The target is LpqH, a lipoprotein from Mycobacterium.

Target sequence: MVCSTNEGRFSIAVGDMLTGVIVGLEPDASAVHSAGLGTVDGVVLSFTEGAPGNNATATKTGNSYKISGTATGVDNAGQQVSKTFEVDATCP

Starting binder: SRKFFVKIFLSPSGDYVIIYVLYNNEVLEFTFDSDVYKKLKGMTAEEMQDYAEELVEEEIEELEKQ

Computed backbone of the complex, before any changes:
């Protein structure tokens, strides 16, 4: 689990290379801007702030973040796929 | 070749791709154009992962030269 600020952008990375998630958000959890879930069932799933069918929210308690929402992708048949996600992380 | 913790972000517009990588305890963001998007969309999940790691490796090698 890594909490990182790079070029003014705050990000949280959790999990491993295959099942992990990287989330871009405000440090105070006021908004979630992006999330990369990787490949789930052959579909690349991501959350993008403002995209149709995409949503995410975060809460911060102390140094702990709980992030949840819905990410989307497109399958091999060209159909939009939606998946919910939840990320829990504690920053140093 | 090196393995990287990467996540691929396919823009909804299809105009760009962002690849996030965890490198030396930082999350780095690399942005690629629609040509990369089109290539990724034609791949299996395994091929996408391999290609993303190749792209990131090139970017990281460039950073390490500085």
């Amino acid at each position: 689990m890594v909490c990182s600020t790079n070029e003014g952008r705050f990000s949280i990375a959790v999990g491993d290379m295959l099942t992990g998630v990287i989330v871009g958000l405000e440090p105070d959890a006021s908004a979630v801007h992006s999330a990369g879930l990787g490949t789930v069932d052959g579909v690349v799933l991501s959350f993008t702030e403002g995209a149709p069918g995409n949503n995410a929210t975060a809460t911060k308690t102390g140094n702990s973040y709980k992030i949840s929402g819905t990410a989307t992708g497109v399958d091999n048949a060209g159909q939009q796929v939606s998946k919910t996600f939840e990320v829990d992380a504690t920053c140093p | 070749s090196r393995k990287f913790f990467v996540k691929i972000f396919l823009s909804p517009s299809g105009d760009y791709v962002i690849i996030y990588v965890l490198y030396n305890n930082e999350v780095l963001e690399f942005t690629f154009d629609s040509d990369v998007y089109k290539k990724l969309k034609g791949m299996t999940a395994e091929e996408m992962q391999d290609y993303a790691e190749e792209l990131v490796e090139e970017e990281i090698e460039e950073l390490e030269k500085q």

All structures and binding effects described here were computed, and none was measured.

## Design 1: F9N and L22I

With F9N and L22I in the binder's first and second strands, computed binding went down. Phe9 had rested against the target's Ser34 and Ser46, and Leu22 against its Val2. The variant could not be placed reliably, and neither swap could be blamed alone.

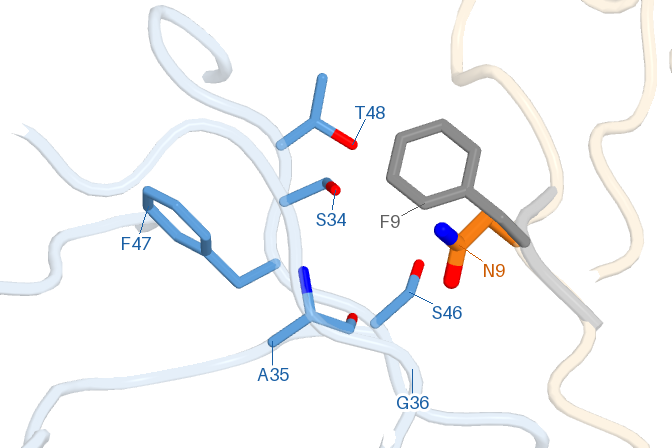
F9N laid onto the earlier pose near target Ser34 and Ser46, with the old side chain gray, the new one orange and target residues blue. These views use one predicted model apiece and draw its polar contacts as dashes; some don't hold up in repeat predictions, and the text doesn't count them.

## Design 2: F5H and E26W

F5H and E26W together were predicted to destabilize the complex greatly. The binder's loop residue Phe5 had lain against the target's Gly15, Asp16, Met17, Gly20 and Ile22, whereas Glu26 only grazed target Ser4. A more polar ring may have suited that patch poorly, but the binding mode became uncertain and the bulky tryptophan could also have contributed.

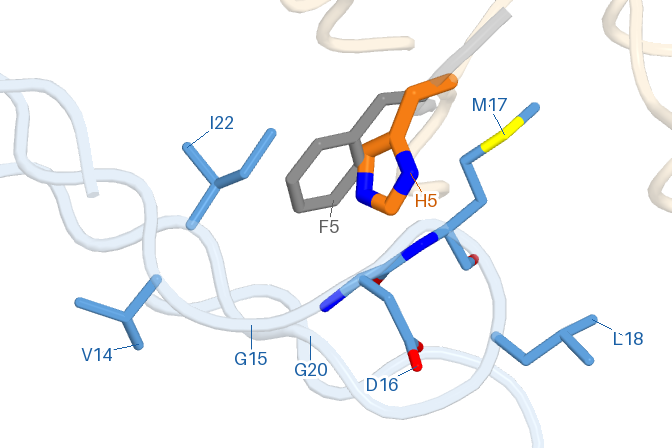
F5H laid onto the earlier pose near target Asp16, Met17 and Ile22.

## Design 3: K7L

The swap K7L was expected to hurt. Lys7, in the binder's first strand, had hydrogen-bonded to the backbone of target Gly20 and leaned on Ile22 and Gly36. Leucine's side chain cannot donate a hydrogen bond, which may explain why no dependable pose emerged.

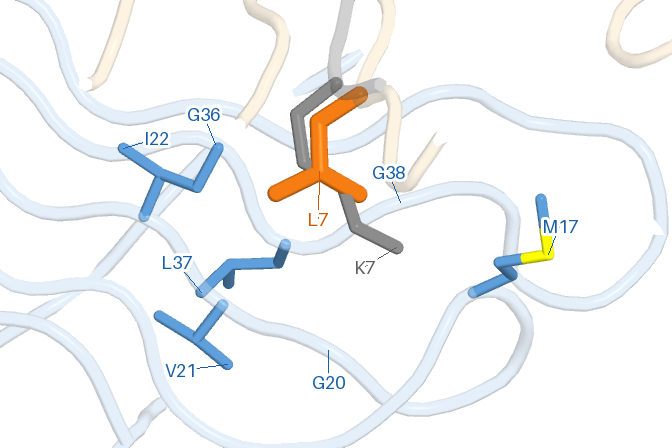
K7L near target Gly20, Ile22 and Gly36.

## Design 4: F5N and A45D

The modelled interface deteriorated with F5N and A45D. One swap removed the ring covering the target's Met17 and Ile22; the other put a charge where the binder's second helix met target Thr39. Either could have cost nonpolar contact, though the resulting pose was too doubtful to tell.

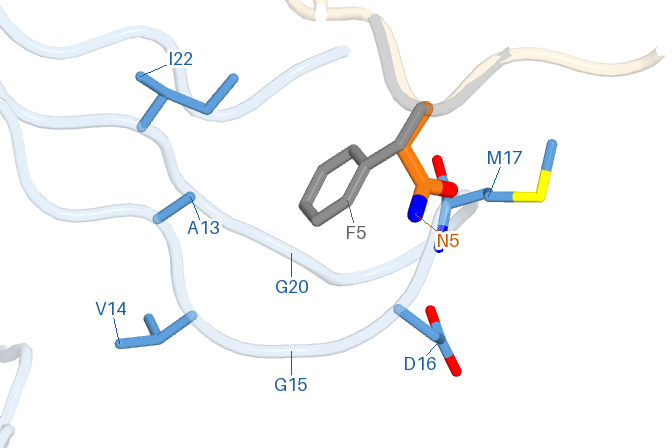
F5N laid onto the earlier pose near target Met17, Gly20 and Ile22.

## Design 5: I8V

I8V left computed binding about the same. The binder's Ile8 had only brushed target Val44 and Ser46, and valine still brushed Val44. Neighboring Phe9 lost its contact with target Ser34, at no evident cost. The starting design remained the incumbent.

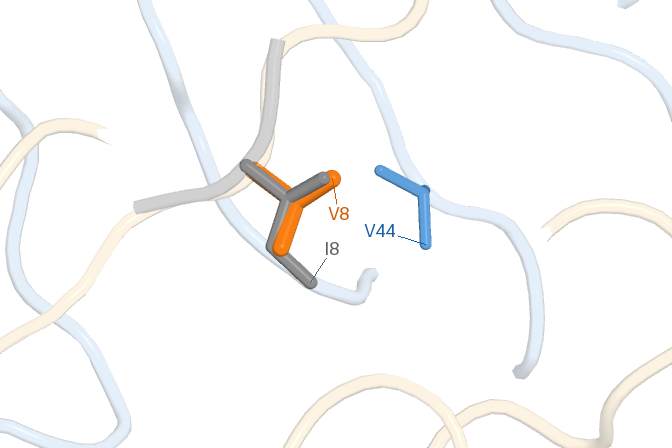
I8V near target Val44.

## Design 6: K7R

With K7R, computed binding went up sharply. Arginine kept lysine's hydrogen bond to the backbone of target Gly20, added one to that of Met17, and extended its contacts to Leu37 and Gly38. Its guanidinium group can donate to several carbonyls at once, which probably suited this target loop. The design became the incumbent.

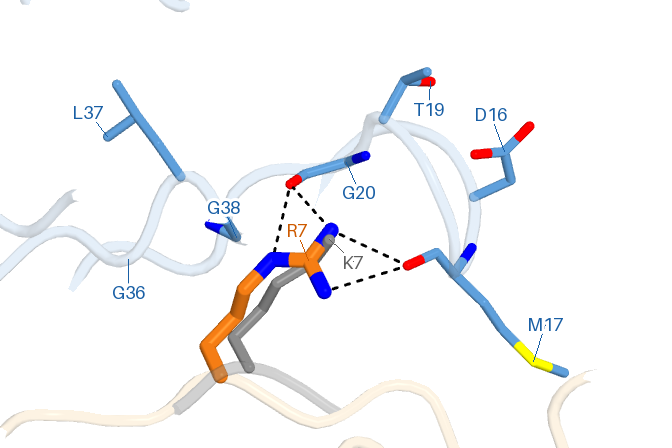
K7R near target Met17, Gly20, Leu37 and Gly38.

## Design 7: L28R

L28R, in the binder's third strand, made little predicted difference. Leucine and arginine alike only skimmed target Asn6, so the added charge had no evident partner. The swap was not retained.

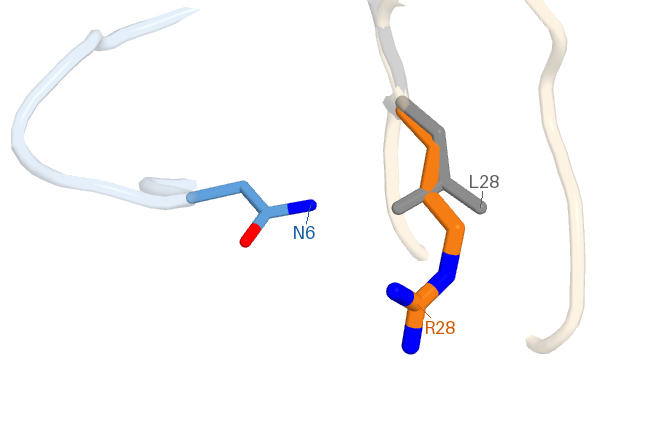
L28R near target Asn6.

## Design 8: F5N and L28T

Combining F5N with L28T was expected to hurt badly. The binder's Asn5 kept contact with target Met17 but gave up Asp16, Gly20 and Ile22, while Thr28 gained a hydrogen bond to target Asn6. Losing the broad ring was a plausible cause, although the threonine may have shared the blame.

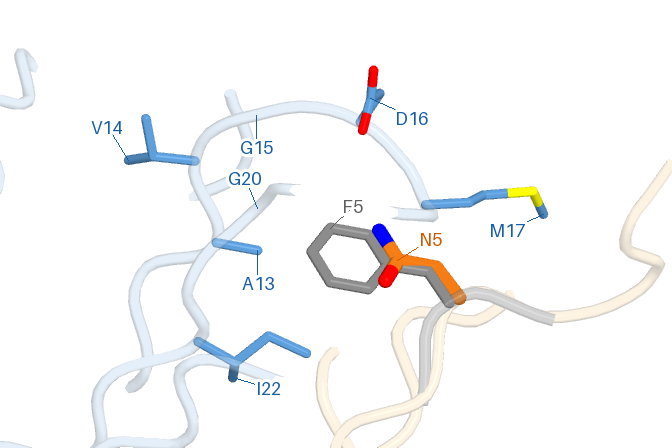
F5N near target Met17, Gly20 and Ile22.

## Design 9: F5W

F5W was predicted to destabilize the complex. Tryptophan kept phenylalanine's contacts and also reached target Ala13, but the binder's Tyr20 no longer nestled against target Ser34. The larger ring may have nudged the binder out of its fit.

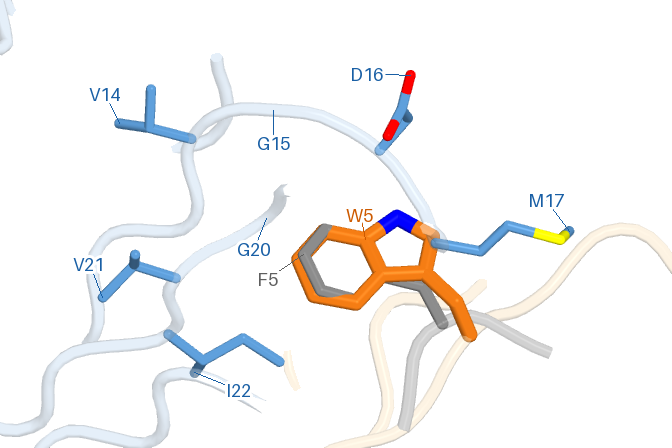
F5W near target Asp16, Met17 and Ile22.

## Design 10: V27K

The modelled interface deteriorated severely after V27K, and the binder's placement became uncertain. Val27 had formed a backbone hydrogen bond with target Ser4 while fitting against Ser4, Ser11 and Ile22. A compact, strand-favoring side chain probably suited this spot better than a long, charged one.

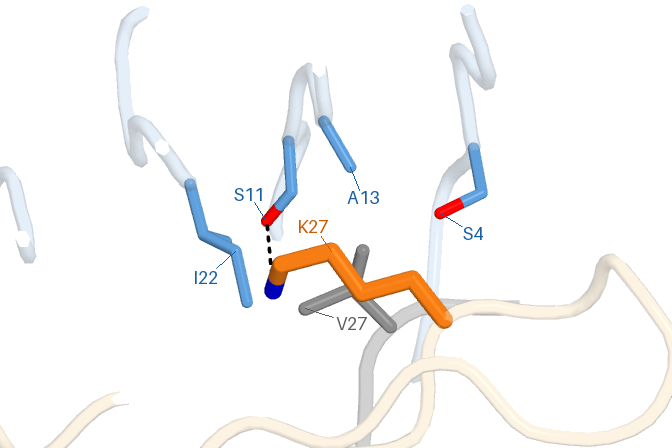
V27K near target Ser4, Ser11 and Ile22.

## Design 11: M48L

Computed binding went down with M48L. From the binder's second helix, Met48 had reached target Val44, whereas leucine made no lasting contact. Both are hydrophobic, so methionine's length and flexibility were probably what mattered.

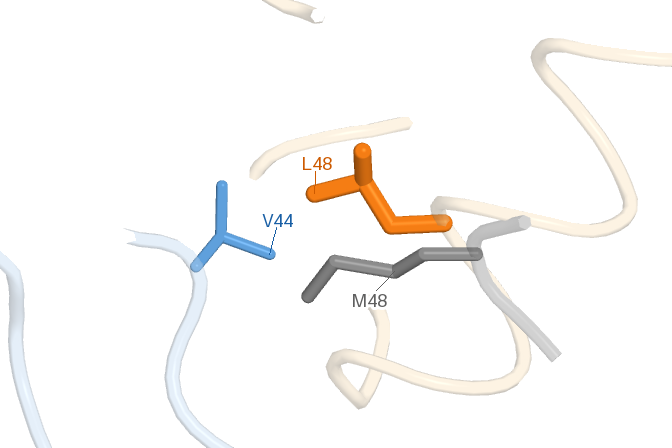
M48L near target Val44.

## Design 12: F9I and E26Q

The pair F9I and E26Q was predicted to stabilize the complex. The binder's Ile9 retained target Ser34, Ala35 and Ser46 but let go of Gly36, and Gln26 stayed peripheral, near target Val2 and Ser4. Elsewhere, Arg7 gained a hydrogen bond to the backbone of target Asp16, and Phe5 regained Gly15. A branched strand residue or the loss of a negative charge might have helped, but the effects were not separated. Both swaps entered the incumbent.

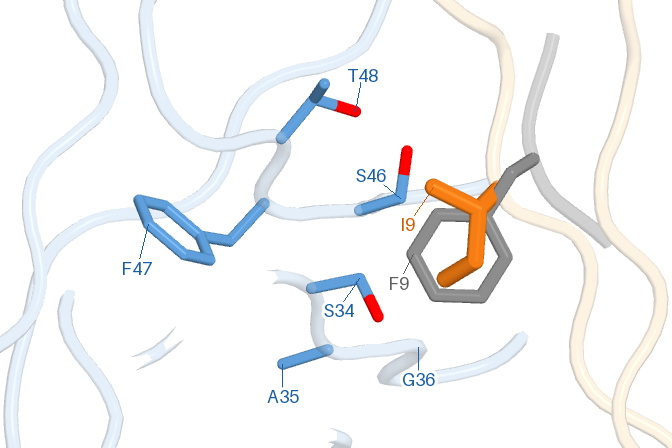
F9I near target Ser34, Ala35 and Ser46.

## Design 13: F4Y

The modelled interface improved with F4Y, which was carried forward. Either ring in this binder loop made only glancing contact with target Met17, and the binder's Lys3 lost its own contact there. The contacts did not explain the gain.

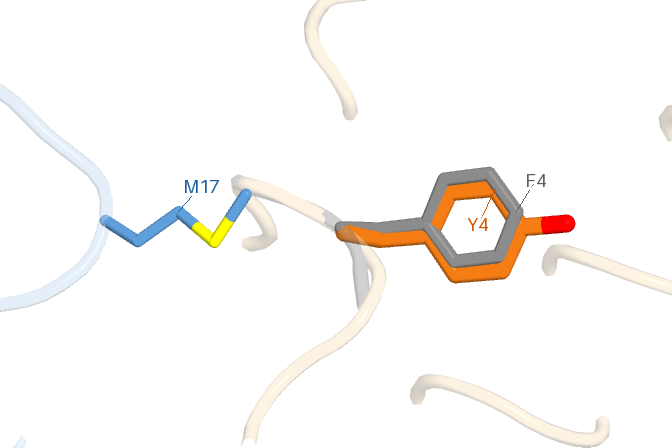
F4Y near target Met17.

## Design 14: L28R

On the updated incumbent, L28R sent computed binding steeply down. Arginine again only skimmed target Asn6, but this time the binder's Phe5 slipped off target Gly15 and Gly20. The effect may have been indirect, and the contrast with design 7 suggested that a swap's cost can depend on the surrounding sequence.

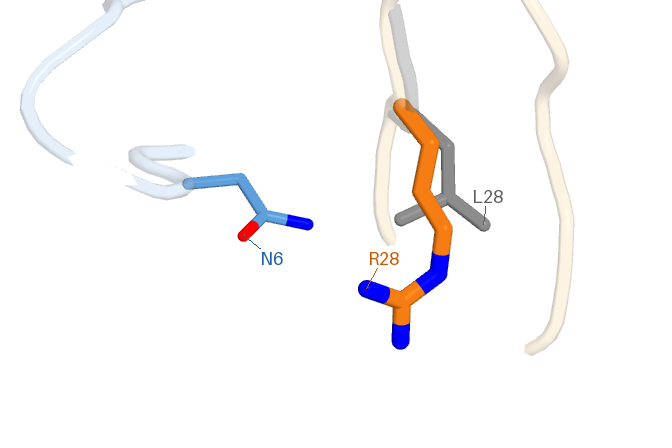
L28R near target Asn6.

## Design 15: L28Y

L28Y was predicted to destabilize the complex strongly. Tyrosine settled against target Asn6, and the binder's Val27 gained a backbone hydrogen bond to the same residue, yet Phe5 lost target Gly15. The new contacts may have come at the expense of the fit around that target loop.

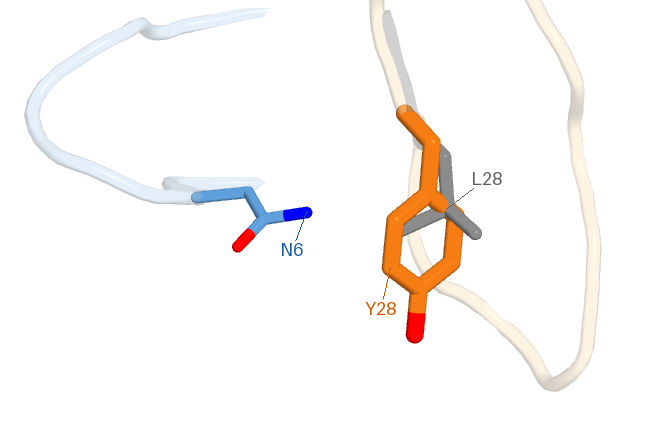
L28Y near target Asn6.

## Design 16: F5M and R7N

Together, F5M and R7N were expected to hurt greatly. The binder's Met5 lost target Met17. Asn7 hydrogen-bonded to the backbone of target Gly20 and Ile22, but lacked arginine's bonds to Asp16 and Met17 and its reach to Leu37 and Gly38. The binder's Leu10 also lost a backbone hydrogen bond to target Ser46. Either swap, or both, could have loosened the fit.

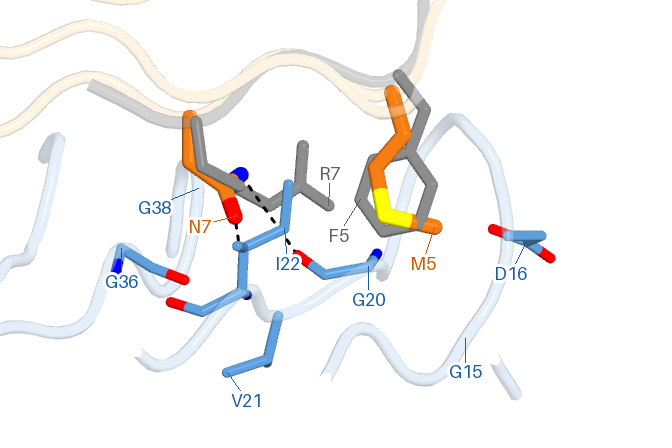
R7N and F5M near target Asp16, Gly20 and Ile22.

## Design 17: N25L

After N25L, the modelled interface was essentially unchanged. Asparagine in this binder loop had just grazed target Val2, and leucine grazed Val2 and Ser4, probably burying too little surface to matter. The incumbent stayed.

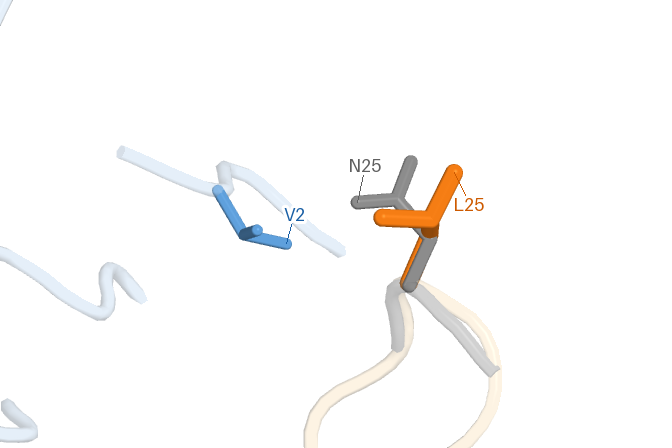
N25L near target Val2.

## What the predictions favor

The best overall was design 13, carrying F4Y, K7R, F9I and E26Q. Its computed binding was far above that of the starting binder, and its interface was predicted with confidence.

Final binder: SRKYFVRIILSPSGDYVIIYVLYNNQVLEFTFDSDVYKKLKGMTAEEMQDYAEELVEEEIEELEKQ

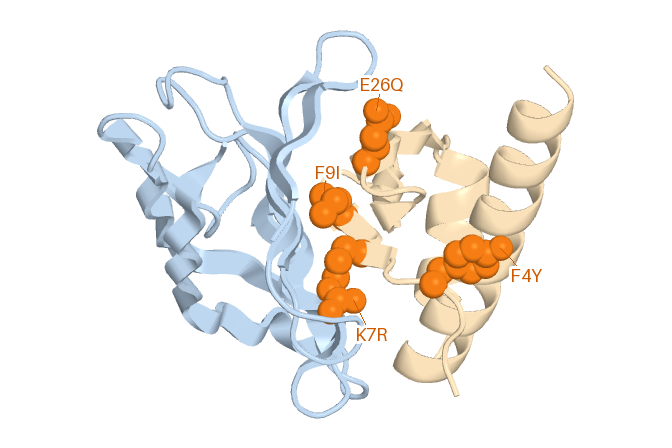
The whole final complex, with the target pale blue, the binder pale orange and side chains that differ from the start as orange spheres.

The predictions favor a binder that holds the target's loop from Gly15 to Gly20 with two side chains: phenylalanine at position 5, which also covers target Ile22, and arginine at position 7, whose long arm donates hydrogen bonds to the loop's backbone. They also favor compact Val27 against target Ser4, Ser11 and Ile22, and flexible Met48 reaching target Val44. Tyr4 was preferred for unclear reasons, and Ile9 and Gln26 were supported only as a pair.

The rest of the modelled interface was not tested singly. It included hydrogen bonds from the binder's Leu10 backbone to target Ser46 and from Tyr20 to Ser34, a salt bridge from Glu29 to target Arg9, and nonpolar contacts from Pro12, Leu22 and Ala45.

The predictions argue against a larger ring at binder position 5 and, less certainly, a polar residue there. They also disfavor leucine at 7 or 48, lysine at 27, and arginine or tyrosine at 28 in the final sequence, even where a swap adds contacts.